Student: The target is a bacterial acyl carrier protein, with the sequence: METKFLEQFTELLEMEQPVKLNDIFREYENWDSLAYLSVISFVDEEYGIVIPREEFGKMKTVKDIIDYIAANS

The starting nanobody is: QLQLVESGGGLVQPGGSLRLSCAASGFSVRDFFMAWVRQPHGKGLEYIATIIDEEGDKWYSDSVKGRFTISRDNAKNTLYLQMNSLKPEDTAMYYCARLGARRREIYISYKGQGTQVTVSS

Predicted starting complex, target first:
Amino acid sequence: METKFLEQFTELLEMEQPVKLNDIFREYENWDSLAYLSVISFVDEEYGIVIPREEFGKMKTVKDIIDYIAANS
Amino acid sequence: QLQLVESGGGLVQPGGSLRLSCAASGFSVRDFFMAWVRQPHGKGLEYIATIIDEEGDKWYSDSVKGRFTISRDNAKNTLYLQMNSLKPEDTAMYYCARLGARRREIYISYKGQGTQVTVSS
């Protein structure tokens, strides 16, 4: 799950280098509203989970997103 | 299950006004980018208005800017389109849409059945 997620997350955000679990995703140079929409859309399509905006606001790292998915699967 | 149900379309004279409503169920409109799109008969879809966040960054196409206003009522989980100074070229099927993005490209993740707007003298 984590390895596949990291690959998919790297691809969906078009990152030049592979993302890492402890990355603070809001610090990515290309983080913006469109990146946000891409992430919530991806999680919804792949895992059937709609992350509420308030819950997403509490997340800091890529691992936080993975942990949320695991807790809500 | 997800649903978007548009209403408020009809026949109106040029210069007139209509207000479209879109009732959403199965998700909260506050959590997503929401849009109105339209399709004139025999043509492709045109994005005309988008509401980007809860506090209200909005985008309008040049064809409707200054005449149409997108809004939402999060408590009622409803999206609105106020259409003023309507023109014959505004004649189209109007759809409420929930947007998604993939590789930074926007797409329609869900679209309602549409409501017909006809502007004719």
């Amino acid at each position: 799950m984590e390895t596949k997620f990291l690959e998919q997350f790297t691809e969906l955000l078009e990152m030049e280098q592979p993302v890492k679990l402890n990355d603070i995703f809001r610090e990515y140079e290309n983080w913006d509203s469109l990146a946000y929409l891409s992430v919530i859309s991806f999680v919804d399509e792949e895992y059937g989970i709609v992350i509420p905006r308030e819950e997403f606001g509490k997340m800091k790292t890529v691992k936080d997103i993975i942990d949320y998915i695991a807790a809500n699967s | 299950q997800l649903q978007l149900v548009e209403s408020g379309g009809g026949l109106v004279q040029p210069g007139g006004s209509l207000r479209l409503s879109c009732a959403a169920s199965g998700f909260s409109v506050r959590d997503f980018f929401m849009a109105w799109v339209r399709q004139p008969h025999g043509k492709g879809l045109e994005y005309i208005a988008t509401i980007i966040d809860e506090e209200g960054d909005k985008w309008y196409s040049d064809s409707v800017k200054g005449r149409f206003t997108i809004s939402r009522d999060n408590a009622k989980n409803t999206l609105y389109l106020q259409m003023n100074s309507l023109k014959p070229e505004d004649t189209a099927m109007y759809y409420c849409a929930r947007l998604g993005a993939r590789r930074r490209e926007i797409y329609i993740s869900y679209k309602g059945q549409g409501t017909q707007v006809t502007v004719s003298s």

Tutor: All the structures and outcomes here come from computation, and none from experiment.

Student: With each chain numbered sequentially, the first replacement is R30->D, where the binder's arginine only grazes target R53. What happens?

Tutor: Predicted affinity is about the same, so the starting design remains the baseline. D30 makes a salt bridge and a backbone hydrogen bond to R53. Binder F33 and E54 also reach target Y36, and E54 gains a backbone hydrogen bond to R53. The contacts don't explain why this brings no benefit.

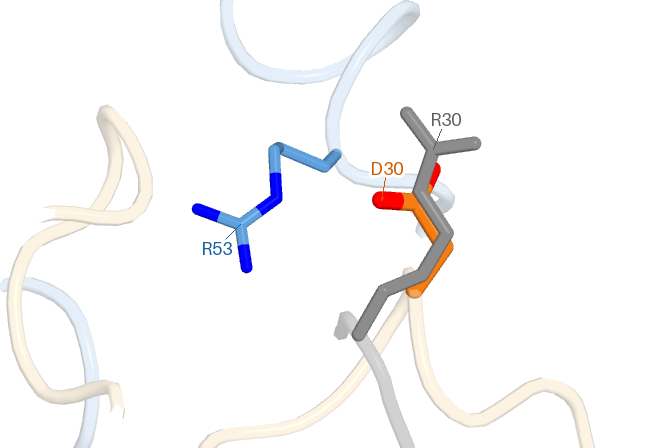
R30->D beside target R53, with the old side chain in gray, the new one in orange and the target in blue. These views use one predicted model apiece and draw its polar contacts as dashes; the text counts only contacts that most of the models share.

Student: What about G100->S? The glycine lightly touches target L37 and S41.

Tutor: Expected binding hardly changes, and glycine stays. Serine brushes the same residues plus target E45, so a small side chain seems to fit without adding much.

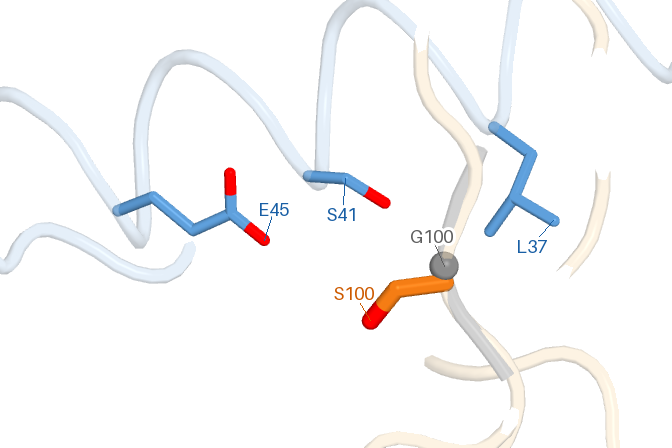
G100->S with target L37, S41 and E45.

Student: Binder R104 forms a salt bridge with target D32 and lies against L34. How does R104->F fare?

Tutor: It is expected to be a weaker binder, so arginine is kept. No reliable pose emerges. Phenylalanine could plausibly cover a leucine, but it cannot pair with D32, which is the likely cost.

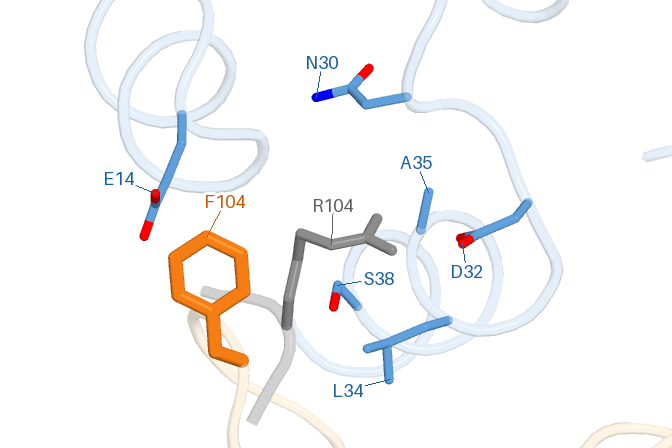
R104->F with nearby target residues, including D32 and L34.

Student: Binder R102 makes a salt bridge with target E45. What does R102->Y do?

Tutor: Predicted affinity increases, and this variant becomes the baseline. The tyrosine gives up the salt bridge and rests against target L12. Covering that leucine is probably worth more than the ion pair, which has to compete with water.

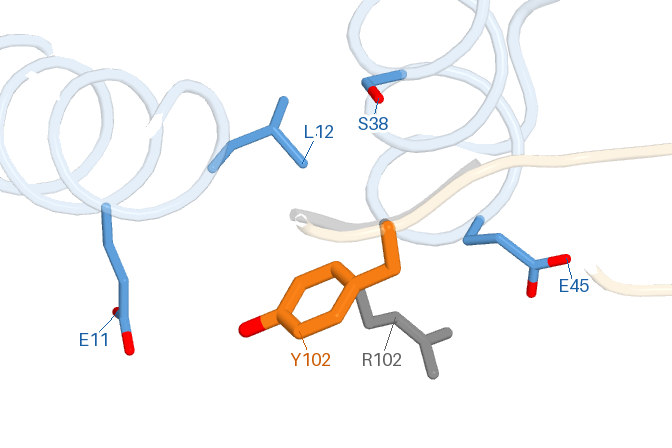
R102->Y among target E11, L12, S38 and E45.

Student: In this baseline, R30 has a backbone hydrogen bond to target R53. What does R30->D do here?

Tutor: It leaves predicted binding much as it was and isn't adopted. Aspartate makes the same kind of backbone bond, which apparently tolerates either charge.

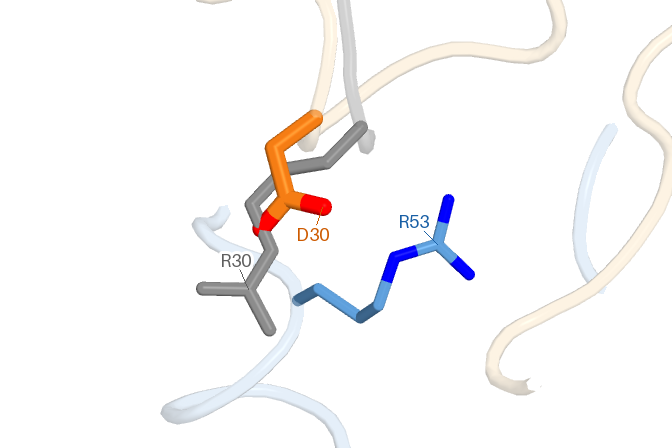
R30->D in the Y102 background, beside target R53.

Student: Binder A101 sits against target L37 and S38, with a backbone hydrogen bond to S41. And A101->H?

Tutor: Predicted affinity decreases sharply, so alanine stays. The variant can't be placed on the target with confidence. Alanine lies close against a helix, where an imidazole ring probably has no room.

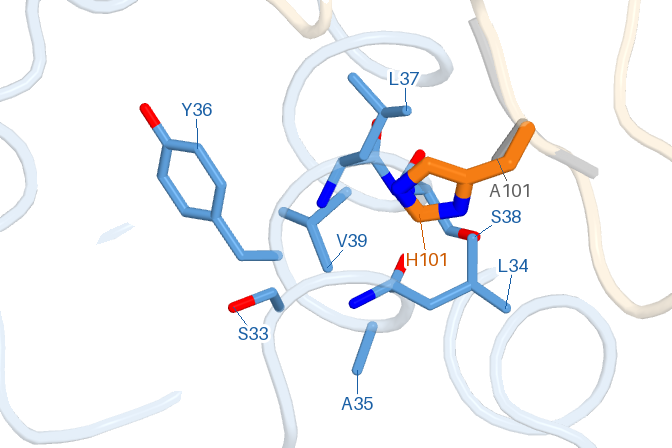
A101->H laid onto the baseline's pose, with target residues S33 through V39.

Student: How about R30->S, again replacing the arginine with the backbone bond to target R53?

Tutor: There is no real change in expected affinity, and the baseline stands. Serine preserves that bond too, as one might expect of a backbone contact.

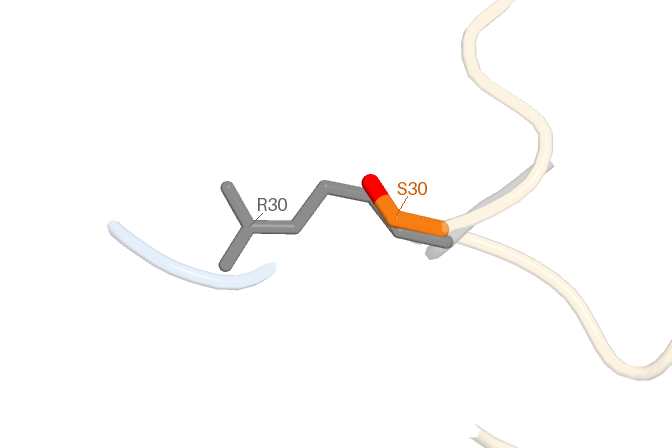
R30->S, with no target residue close enough to be drawn.

Student: What does A101->F do at the alanine that meets target L37, S38 and S41?

Tutor: This variant is expected to be a much weaker binder and is dropped. It has no dependable pose. Since a polar ring and a nonpolar ring both fare badly, size is the likely problem.

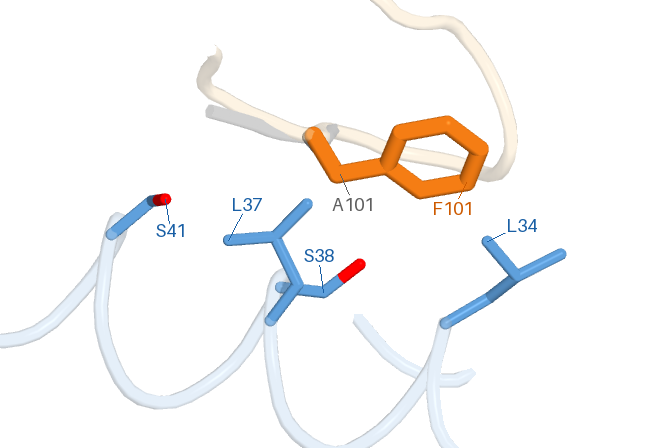
A101->F with target L34, L37, S38 and S41.

Student: Binder L99 only skims target L37 and S41. What follows from L99->I?

Tutor: Predicted affinity holds steady, and leucine remains. Isoleucine skims the same pair, while binder I106 loses its packing against target L34. Neither the branching nor that contact seems to matter much.

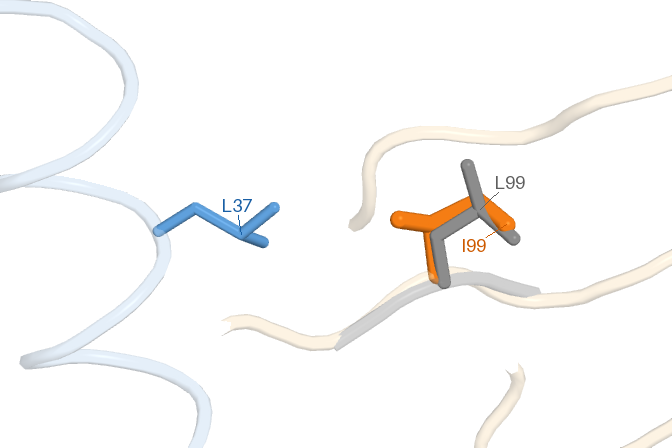
L99->I beside target L37.

Student: In the baseline, Y107 makes faint contact with target S41 and E45. What about Y107->N?

Tutor: Predicted affinity decreases, so tyrosine is retained. The variant's pose is uncertain, and such faint contacts hardly explain the loss. Y107 does hydrogen-bond to E45 in the starting design, and its ring may also support the binder's loop.

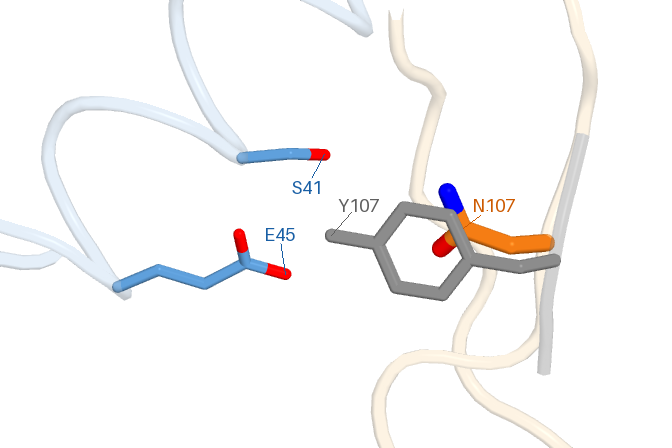
Y107->N with target S41 and E45.

Student: And G100->L, at the glycine that brushes target L37 and S41?

Tutor: That is expected to be a weaker binder, and it is set aside. Leucine packs against target S41 and E45, and binder R104 gains a backbone hydrogen bond to target S38. However, binder R98 loses its salt bridge with target D44, and A101 its packing on S38. The added bulk seems to displace more valuable contacts.

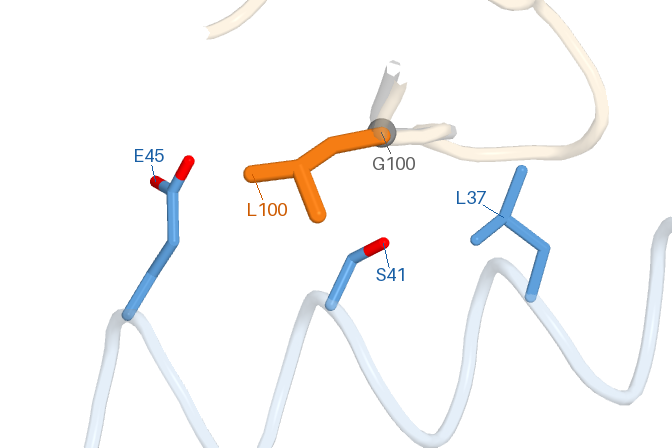
G100->L with target L37, S41 and E45.

Student: Binder E54 has no consistent contact with the target. What does E54->W do?

Tutor: Modelled affinity is essentially unchanged, so glutamate stays. Tryptophan lies against target R53. Aromatic rings often pair well with arginine, but this contact may be too peripheral to count.

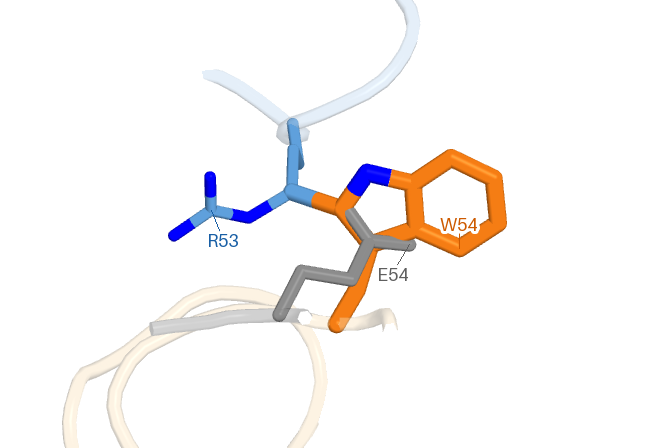
Binder E54->W beside target R53.

Student: Binder I106 rests on target L34. How does I106->V turn out?

Tutor: It is expected to bind about as well and isn't carried forward. The shorter valine scarcely reaches L34, which again suggests that this contact contributes little.

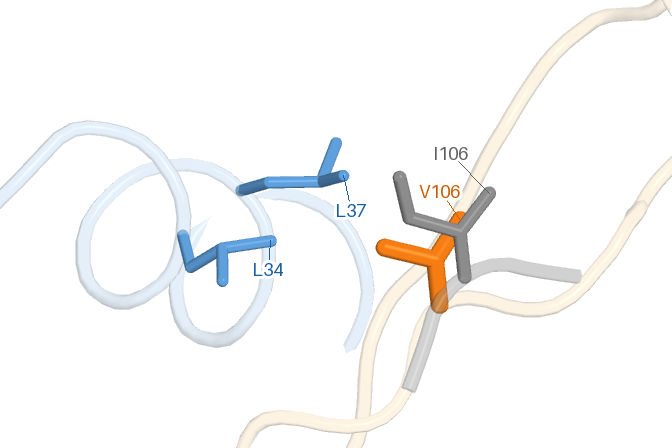
I106->V with target L34 and L37.

Student: What about G56->T, where the binder's glycine makes no lasting target contact?

Tutor: Predicted binding stays level, and the baseline is unchanged. Threonine finds no steady partner either, so the position probably lies outside the interface.

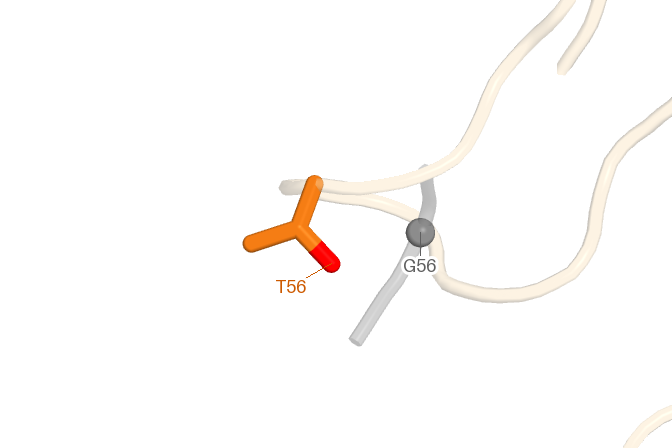
G56->T with the old binder laid onto the new pose and no target residue near enough to draw.

Student: Back at the glycine that grazes target L37 and S41, what does G100->P do?

Tutor: Predicted affinity decreases greatly, and glycine is kept. No trustworthy pose is found. Proline restricts the backbone and removes its amide hydrogen, so it may distort the loop that presents binder A101.

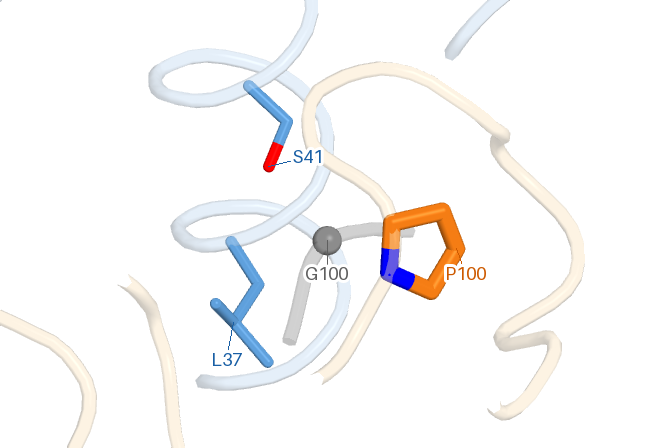
G100->P with target L37 and S41.

Student: And E54->D, at the binder glutamate with no stable target partner?

Tutor: Expected affinity is similar, so E54 remains. Aspartate has no stable partner either, and shortening the side chain presumably leaves the interface alone.

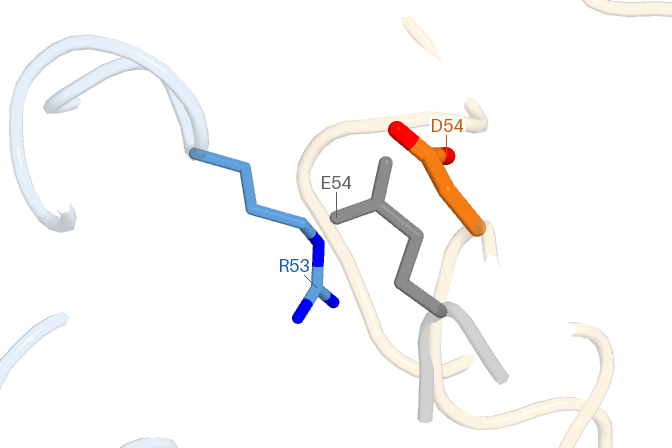
Binder E54->D near target R53.

Student: Binder D31 lies against target P52 and hydrogen-bonds to the backbone of R53. What happens with D31->V?

Tutor: The variant is expected to be a stronger binder, so V31 joins Y102 in the baseline. Valine packs against target V50 and makes a backbone hydrogen bond to Y36, while binder R30 now leans on R53. A nonpolar side chain probably suits this patch better than a carboxylate, which is costly to remove from water.

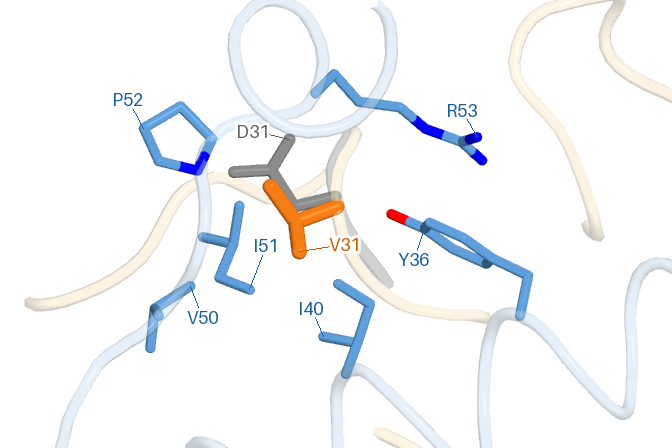
D31->V among target residues including Y36, V50, P52 and R53.

Student: Now binder R30 has both packing and a backbone hydrogen bond with target R53. What does R30->D do on this baseline?

Tutor: Predicted affinity increases, and D30 is carried forward. It keeps the backbone bond but loses the packing. Binder F32 gains contact with target L37, and binder R72 comes close to the like-charged R53. Aspartate may ease that crowding of positive charge, though it makes no salt bridge to R53. Because this replacement is neutral in both backgrounds with D31, its benefit appears to depend on V31.

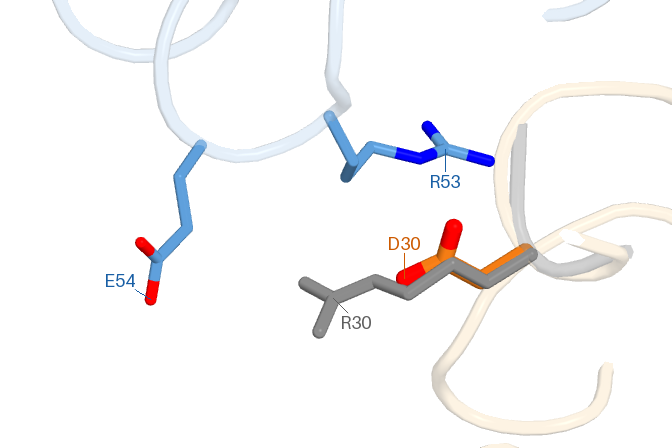
R30->D in the V31 background, with the target's R53 and E54.

Student: Binder F32 nestles against target L37, I40 and V50. How does F32->L fare?

Tutor: It is expected to be a far weaker binder, so phenylalanine stays. Leucine retains only I40. The backbone hydrogen bonds of binder D30 and V31 disappear, as does the packing of F33 on target L34. The ring probably spans the hydrophobic patch and holds its neighbours in place.

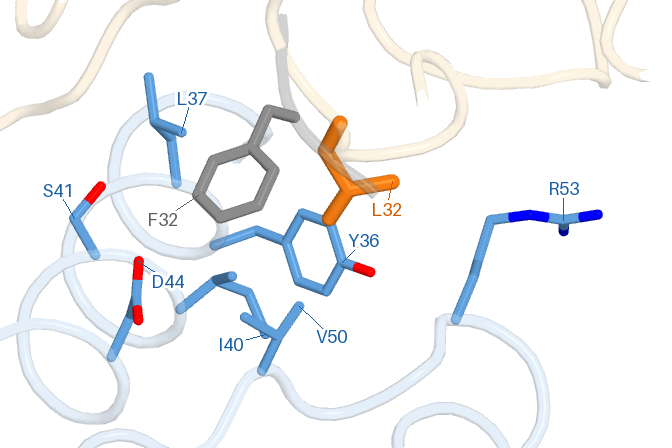
F32->L with surrounding target residues, including L37, I40 and V50.

Student: Which design comes out best overall?

Tutor: The one combining R102->Y, D31->V and R30->D, which has a confidently modelled interface and is expected to be a much stronger binder than the start. Its sequence is: QLQLVESGGGLVQPGGSLRLSCAASGFSVDVFFMAWVRQPHGKGLEYIATIIDEEGDKWYSDSVKGRFTISRDNAKNTLYLQMNSLKPEDTAMYYCARLGAYRREIYISYKGQGTQVTVSS

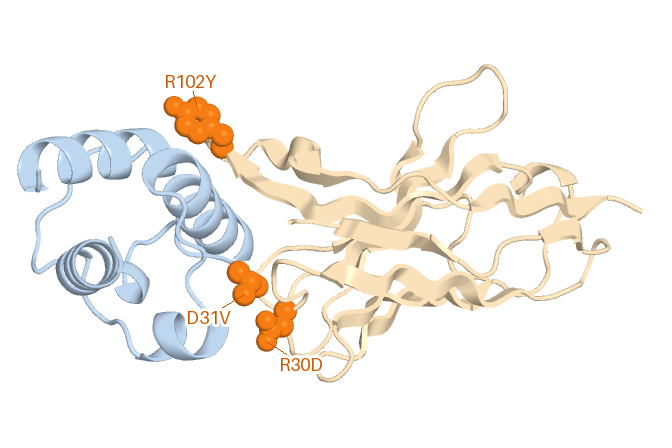
The whole final complex, with the target in pale blue, the binder in pale orange and the changed side chains as orange spheres.

Student: What does this target want from a binder, then?

Tutor: The predictions favor well-fitted cover for its hydrophobic residues. That means an aromatic ring at binder position 32 across target L37, I40 and V50, valine at 31 against V50 and P52, and tyrosine at 102 on L12. Binder F33 also covers target L34 and L37, though no variant tests it. With V31 present, aspartate is preferred to arginine at 30.

Around that packing, binder R104, R98 and R103 pair with target D32, D44 and E14 respectively, and binder Y107 hydrogen-bonds to target E45. Of these, only R104 and Y107 are replaced, and predicted affinity decreases each time.

Where the loop meets the target helix at L37, S38 and S41, the predictions favor small residues: alanine at 101, and glycine or serine at 100. They argue against rings at 101, leucine or proline at 100, and shrinking F32 to leucine, while the replacements tried at binder positions 54, 56, 99 and 106 make little difference.